Interviewer: What surface does the binder cover?

Designer: A largely hydrophobic patch on an aminotransferase from Frankia, where loops with exposed backbone run between helices. All structures here, and all verdicts on binding, come from computation rather than experiment.

Interviewer: The target sequence is: MARAVYDVVIRGGAECRPPTGGFYVYPDFEPLRETLAGKSVVGGESLQRHLLDNCGIAVLAGVHFGDAARALRFRTATSILYGATRAEQQAALDAPDPLAVGHVRAALDAIEAGFAELAGP

The starting design, a 66-residue minibinder, is: GPPIFIFTVKNLDDFIEKLKEEMEKFKKPFEKEIKELEKLIETRDKNDVLKAMKFLFDITMKYQNQ

The predicted pose of the binder on its target:
């Protein structure tokens, strides 16, 4: 699960440390700073708002975890792939391969599409 | 498990429903705080809903430090 989220993050153009057994992946969109500035995304709060308004992704930006205001980072938990509802979470936990579960694939696809919107023109 | 800090959302109603599911985990130990968050999401204003998400994170951090 953590590796799947990491791969989506890297394909989206962010920097990220490979997962080391924790539940968190810390995407950093600094490599896209100039592209994002063209969209008025200049720090964590504007990144958070843009992702919600335009990309179908609600995040809590890294500034809420002690990052500087202009850091283009947020923390994501790999548990998001199990689903947003109790029923979806239970279905993913019961599956032999959680990455083959329909809503898990849909969540990964939505995250990747959202990052593509962020990185695009 | 760890708190959720990212939601894939189709629209504001979907975001609110996902936040309500997460808030339920903390309703017993933080009843007063959760009631205030419910008031925020009932405004259906994106800024208030984002504020509610931030306060929920703060609640989860307090819970883990007990």
């Amino acid at each position: 699960m953590a590796r799947a989220v990491y791969d989506v993050v890297i394909r989206g153009g962010a920097e990220c440390r490979p997962p080391t057994g924790g539940f968190y992946v810390y995407p950093d969109f600094e490599p896209l700073r100039e592209t994002l500035a063209g969209k008025s995304v200049v720090g964590g709060e504007s990144l958070q708002r843009h992702l919600l308004d335009n990309c179908g992704i609600a995040v809590l930006a890294g500034v809420h975890f002690g990052d500087a205001a202009r850091a283009l980072r947020f923390r994501t938990a790999t548990s998001i792939l199990y689903g947003a509802t109790r029923a979806e979470q239970q279905a993913a936990l019961d599956a032999p391969d959680p990455l083959a579960v329909g809503h898990v694939r849909a969540a990964l696809d939505a995250i990747e599409a959202g990052f593509a919107e962020l990185a695009g023109p | 498990g760890p708190p959720i800090f990212i939601f894939t959302v189709k629209n504001l109603d979907d975001f609110i429903e996902k936040l309500k599911e997460e808030m339920e985990k903390f309703k017993k130990p933080f009843e007063k705080e959760i009631k205030e968050l419910e008031k925020l999401i009932e405004t259906r204003d994106k800024n208030d809903v984002l504020k509610a998400m931030k306060f929920l994170f703060d609640i989860t951090m307090k819970y883990q430090n007990q």

How do they meet?

Designer: The binder's N-terminal loop hydrogen-bonds to the backbone of target G56, A58 and L60, with its first and third helices alongside. Replaced residues are always the binder's, and the partners we name are the target's. Each variant is compared with the working design, the best so far.

Interviewer: Loop residue I6 touches I57, V59, T76 and I80, and F7 touches A58. Would I6A/F7S hurt binding?

Designer: No, it is predicted to hold steady, and the working design stays. A6 keeps T76 and I80, while S7 retains the backbone hydrogen bond to A58. New contacts elsewhere may offset the lost bulk.

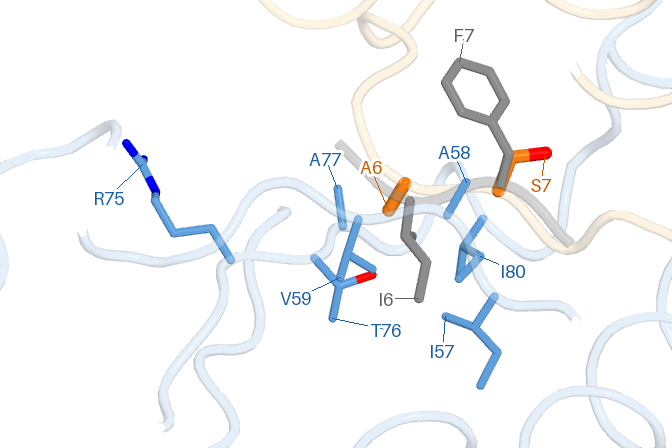
I6A/F7S near target I57, A58, V59, T76 and I80, with old side chains gray, new ones orange and target residues blue. Here and below, any dashes link polar atoms that lie close in one sampled model; a bond that most other predictions lack is treated as absent in the text.

Interviewer: K54, in the third helix, lies against H64. Which way would K54W move binding?

Designer: Downward, by prediction. No reliable bound arrangement emerges; perhaps a rigid indole cannot fit where flexible lysine does.

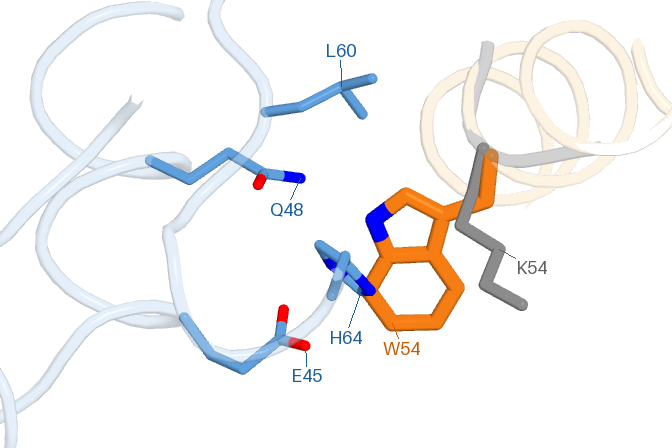
K54W beside target Q48, L60 and H64.

Interviewer: What is the expected effect of I6L/F15Y? I6 has its hydrophobic patch, and F15, in the first helix, contacts L52 and A58.

Designer: Diminished binding is expected. The binder's placement becomes uncertain, and either the shifted branch or the added hydroxyl could be responsible.

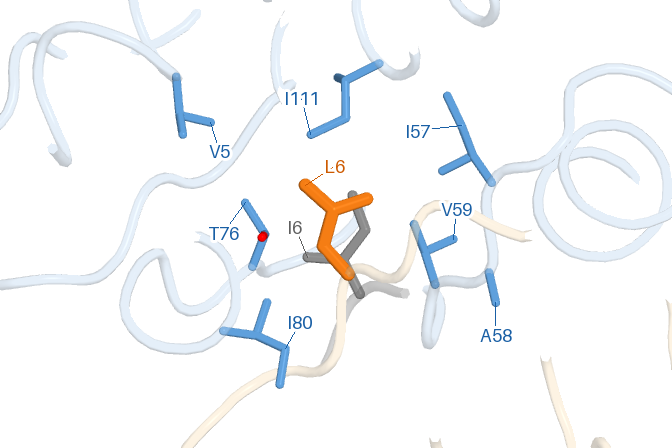
I6L among target I57, V59, T76 and I80.

Interviewer: Would binding suffer with F7M/K54F, at the contacts with A58 and H64?

Designer: Yes, it is predicted to suffer, with no dependable complex. Both aromatics tried at binder position 54 accompany losses, though M7 may contribute here.

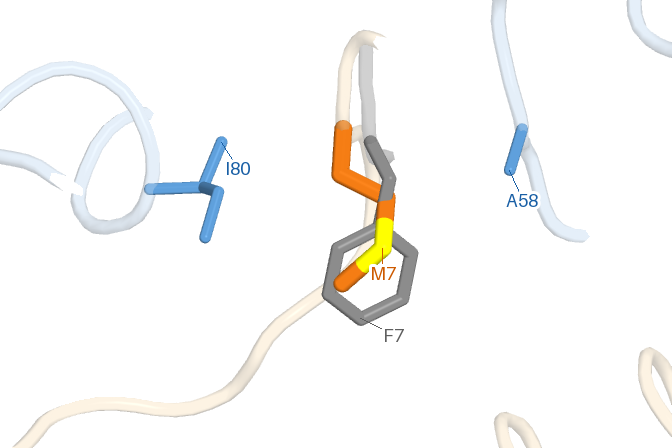
F7M near target A58 and I80.

Interviewer: Loop residue V9 touches and hydrogen-bonds to G56; third-helix K46 forms a salt bridge with D53. Where does V9A/K46E send binding?

Designer: The prediction is downward, without a trustworthy docking. Glutamate might repel target D53, and alanine offers less surface, but the effects aren't separated.

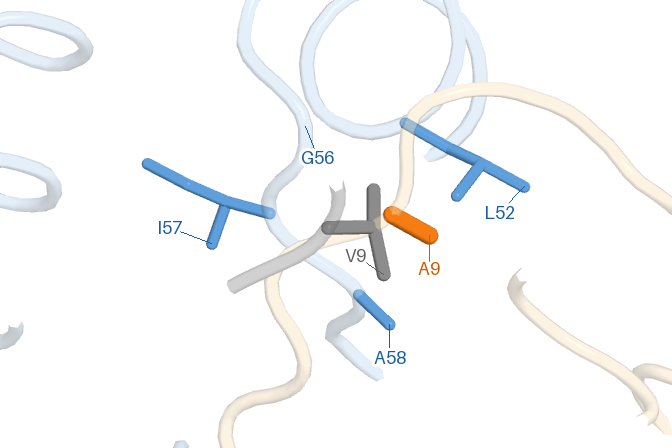
V9A near target L52, G56 and A58.

Interviewer: Loop residue F5 contacts Y24, F65 and R75 and hydrogen-bonds to L60's backbone. What should F5Y do?

Designer: No real effect is expected, so we keep the working design. Y5 only grazes A58, V59, L60 and T76, suggesting the original ring contacts are dispensable.

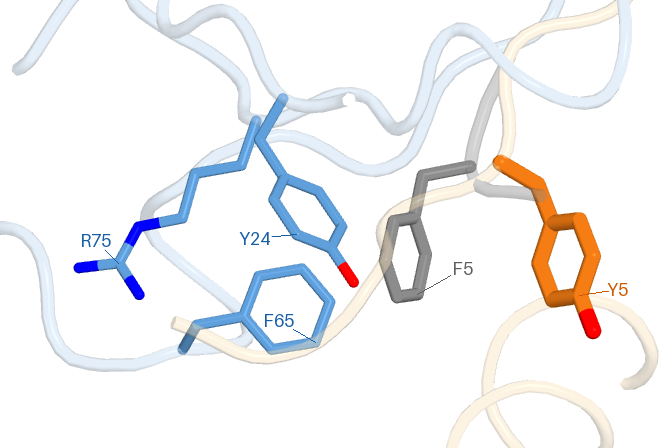
F5Y with target Y24, F65 and R75.

Interviewer: Would I6M/K46P cost binding, given I6's hydrophobic contacts and K46's salt bridge?

Designer: No, predicted binding improves, and this becomes the working design. M6 keeps isoleucine's partners and adds I111, while P46 meets R49. Methionine's reach may help, or proline may steady its helix; neither is tested alone.

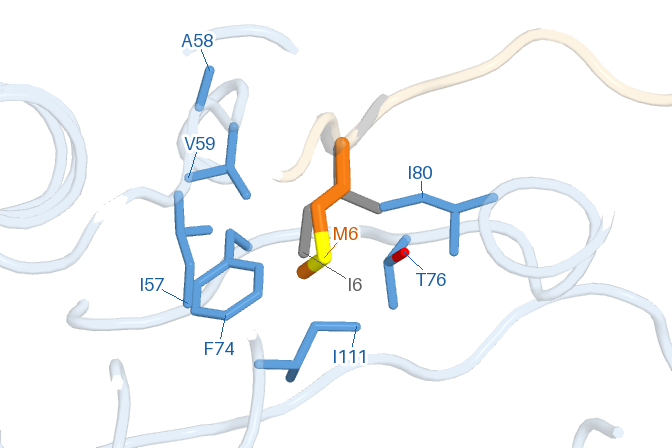
I6M among target I57, V59, T76, I80 and I111.

Interviewer: In the loop, I4 brushes S79, and T8 contacts A110 and I111. Which direction for I4P/T8V?

Designer: Upward in the prediction, and both are carried forward. P4 meets L60 and F65 and makes backbone hydrogen bonds to T76 and A77; V8 keeps I111. The loop resettles, bringing binder P3 against R75 and T76. Proline may favor this shape, and valine plausibly suits a nonpolar neighbor.

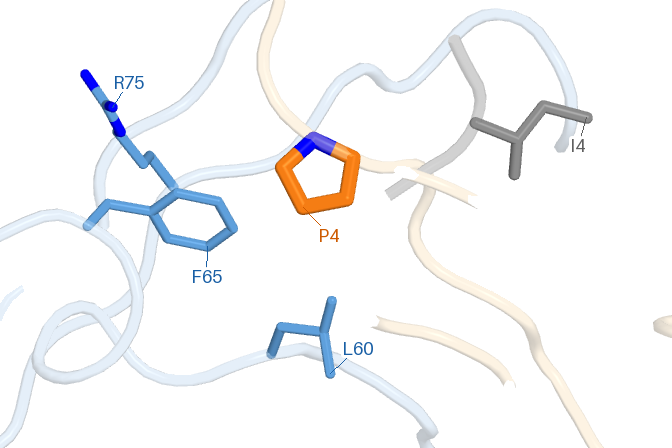
I4P near target L60, F65 and R75, with the old binder laid onto the new pose.

Interviewer: L50, in the third helix, touches R49 and L52. Your forecast for L50I?

Designer: Weaker binding is expected. I50 touches Q48 and L52, and binder P3 loses Y24, R75 and T76. Branching close to the backbone may sit poorly in this helix.

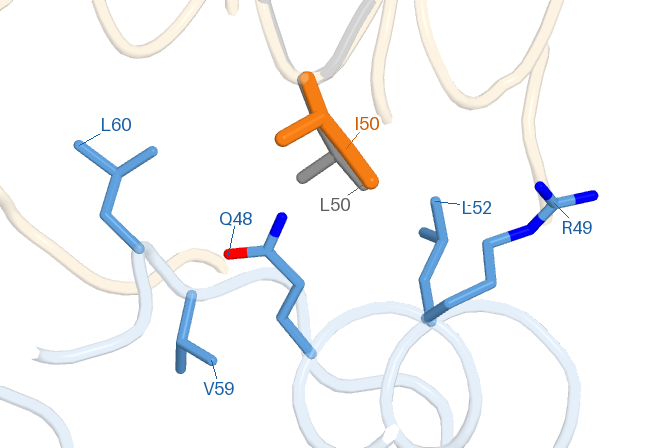
L50I beside target Q48, R49 and L52.

Interviewer: M6 now contacts V59, F74, T76 and I111 and hydrogen-bonds to T76 and A77; P46 touches R49. Would M6I/P46H hurt?

Designer: Yes, predicted binding falls sharply. I6 gains I57 but loses F74, I111 and those hydrogen bonds, while H46 only skims R49, L52 and D53. The resettled loop may need methionine's length, though histidine could share the blame.

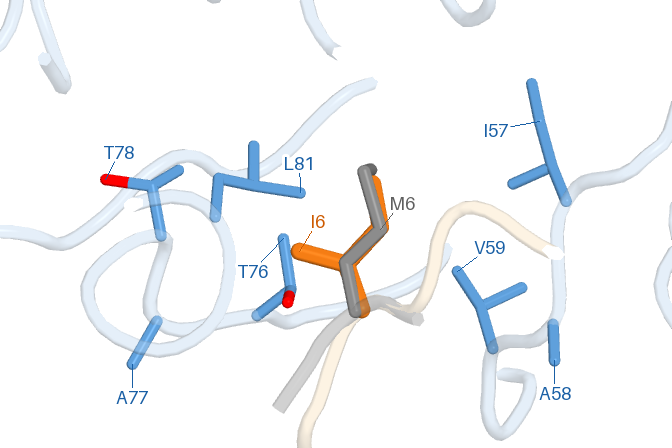
M6I near target I57, V59, T76 and A77.

Interviewer: F5 now rests against A77 and I80. Does F5L move binding either way?

Designer: It stays put in the prediction, and isn't adopted. L5 contacts Y24, F65, R75, T76 and A77, while neighboring binder prolines trade contacts. As with tyrosine, the position seems tolerant.

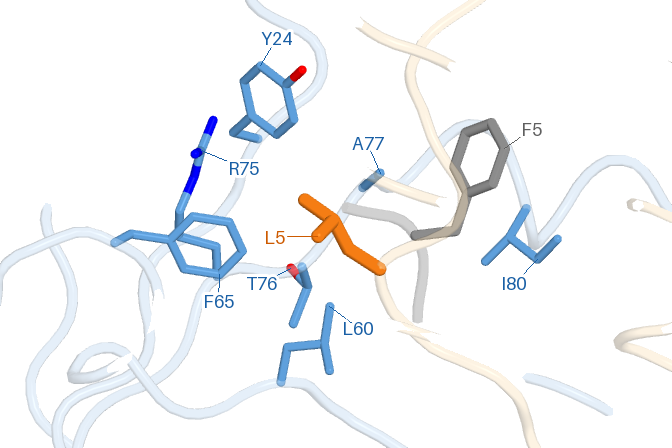
F5L among target Y24, F65, R75, T76 and A77.

Interviewer: M53, in the third helix, covers A58, V59 and L60. What would you expect from M53T?

Designer: A predicted drop in binding. T53 reaches only L60, so a short, polar side chain probably leaves this nonpolar stretch poorly covered.

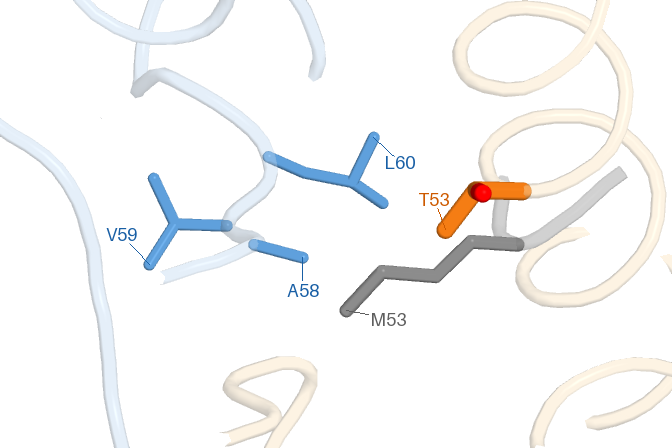
M53T beside target A58, V59 and L60.

Interviewer: Would V9A alone, at the G56 contact, weaken binding?

Designer: Yes, by a large predicted margin. The backbone hydrogen bond survives, but the packing against G56 goes, and binder P3 loses contacts too. Glycine has no side chain, so valine's bulk probably fills the space above it.

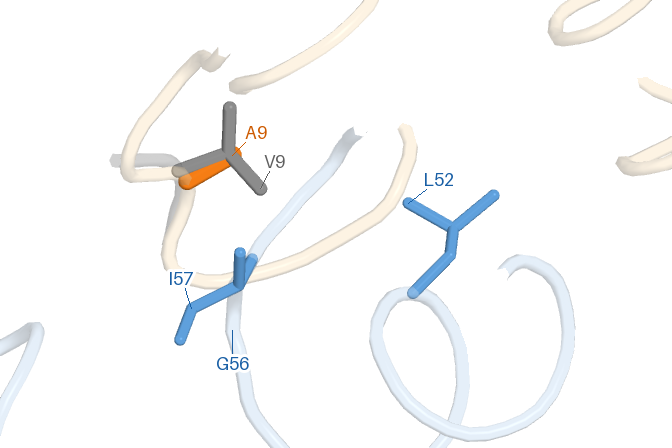
V9A with target L52, G56 and I57.

Interviewer: Loop residue P3 contacts Y24, R75, T76 and A77, and P46 touches R49. Which way with P3R/P46M?

Designer: Steeply downward, as modelled. R3 makes only glancing contact with Y24, although M46 touches R49 and L52. Losing proline's fit in the loop is a plausible cause, but both prolines go together.

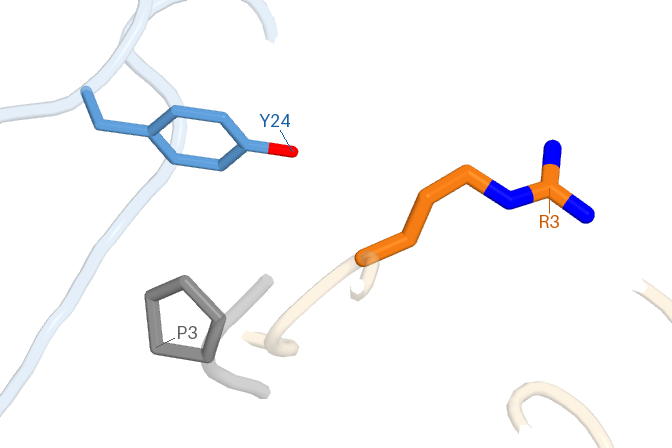
P3R near target Y24, with the old binder laid onto the new pose.

Interviewer: E22, in the first helix, lies against I80. What is expected of E22Q?

Designer: Enhanced binding is expected, and it joins the working design. Q22 hardly reaches I80, so contacts don't explain the gain. Removing a charge beside a hydrophobic residue might help.

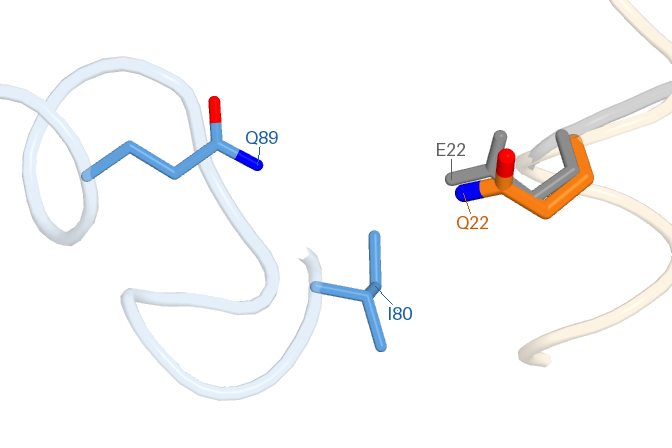
E22Q near target I80 and Q89.

Interviewer: L50 now contacts Q48, R49 and L52, and F57, in the same helix, touches F65. Would L50F/F57N set binding back?

Designer: No, it is predicted to stay level, and the working design stands. F50 adds L60, and N57 still meets F65. A gain at one position could be masking a loss at the other.

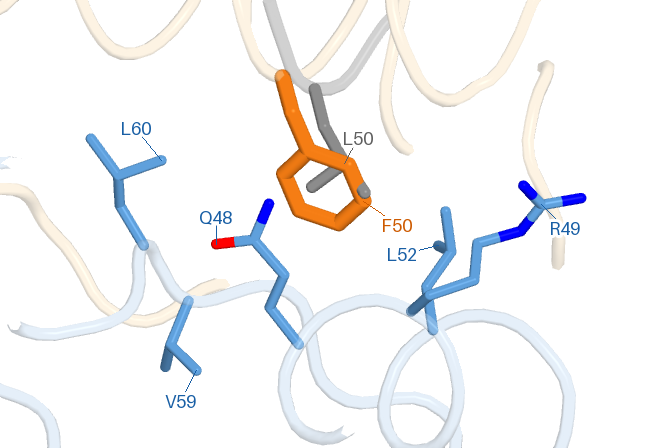
L50F with target Q48, R49, L52 and L60.

Interviewer: F7 touches I80 and hydrogen-bonds to A58; third-helix N47 hydrogen-bonds to R49. Where does F7L/N47D take binding?

Designer: Down, according to the prediction. D47 forms a salt bridge with R49, while L7 keeps its backbone bond but loses I80. The new charge pair apparently doesn't compensate for lost packing, or carries its own cost.

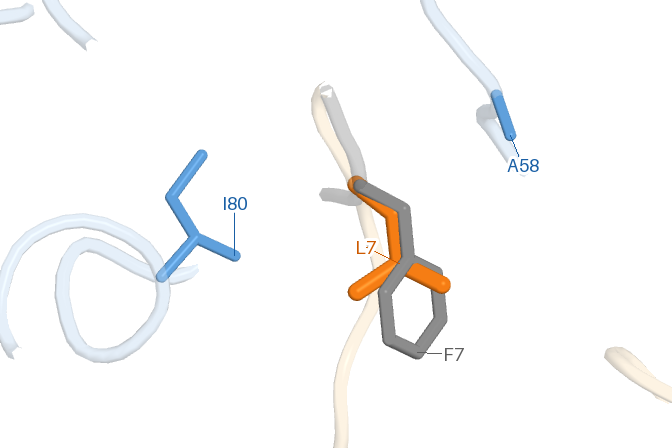
F7L near target A58 and I80.

Interviewer: G1, at the loop's tip, has no lasting contact, and L50 touches Q48, R49 and L52. What is the outlook for G1N/L50F?

Designer: Greatly diminished binding is expected. N1 remains unengaged and F50 keeps leucine's partners, but binder P3 loses Y24, R75 and T76. Since L50F appeared in a neutral pair, the cause is unclear.

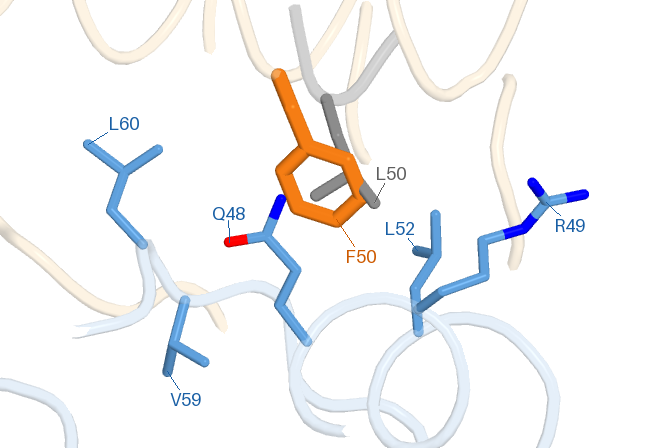
L50F beside target Q48, R49 and L52.

Interviewer: Which design is best overall?

Designer: The one carrying I4P/I6M/T8V/E22Q/K46P, with a confidently modelled interface and far better predicted binding than the start.

Its sequence is: GPPPFMFVVKNLDDFIEKLKEQMEKFKKPFEKEIKELEKLIETRDPNDVLKAMKFLFDITMKYQNQ

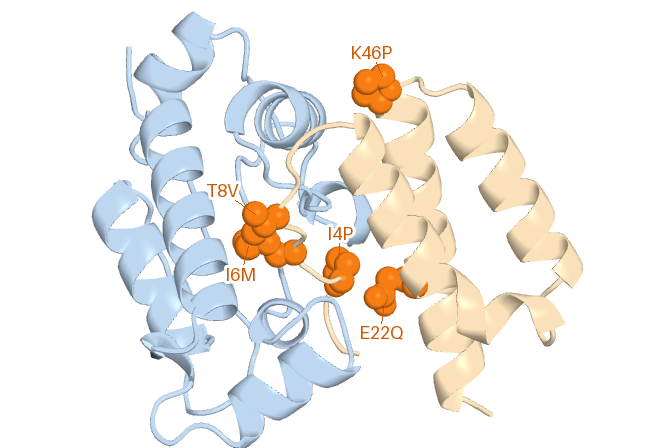
The whole final complex, target pale blue and binder pale orange, with side chains that differ from the start as orange spheres.

Interviewer: So what does this target want from a binder?

Designer: The predictions favor an extended loop that hydrogen-bonds to target G56, A58, T76 and A77. In that loop they favor prolines at positions 3 and 4, a long, flexible methionine at 6 reaching F74 and I111, phenylalanine at 7 and valines at 8 and 9. Position 5 accepts leucine or tyrosine.

In the binder's helices, they favor phenylalanine at 15, glutamine over glutamate at 22, proline at 46, leucine at 50, and methionine at 53 covering V59 and L60. The support for binder positions 9, 22, 50 and 53 comes from single replacements; most of the rest comes from pairs.

They disfavor shrinking binder V9 or M53, isoleucine at 50 and bulky aromatics at 54. Close nonpolar fit and backbone pairing appear to matter more here than salt bridges.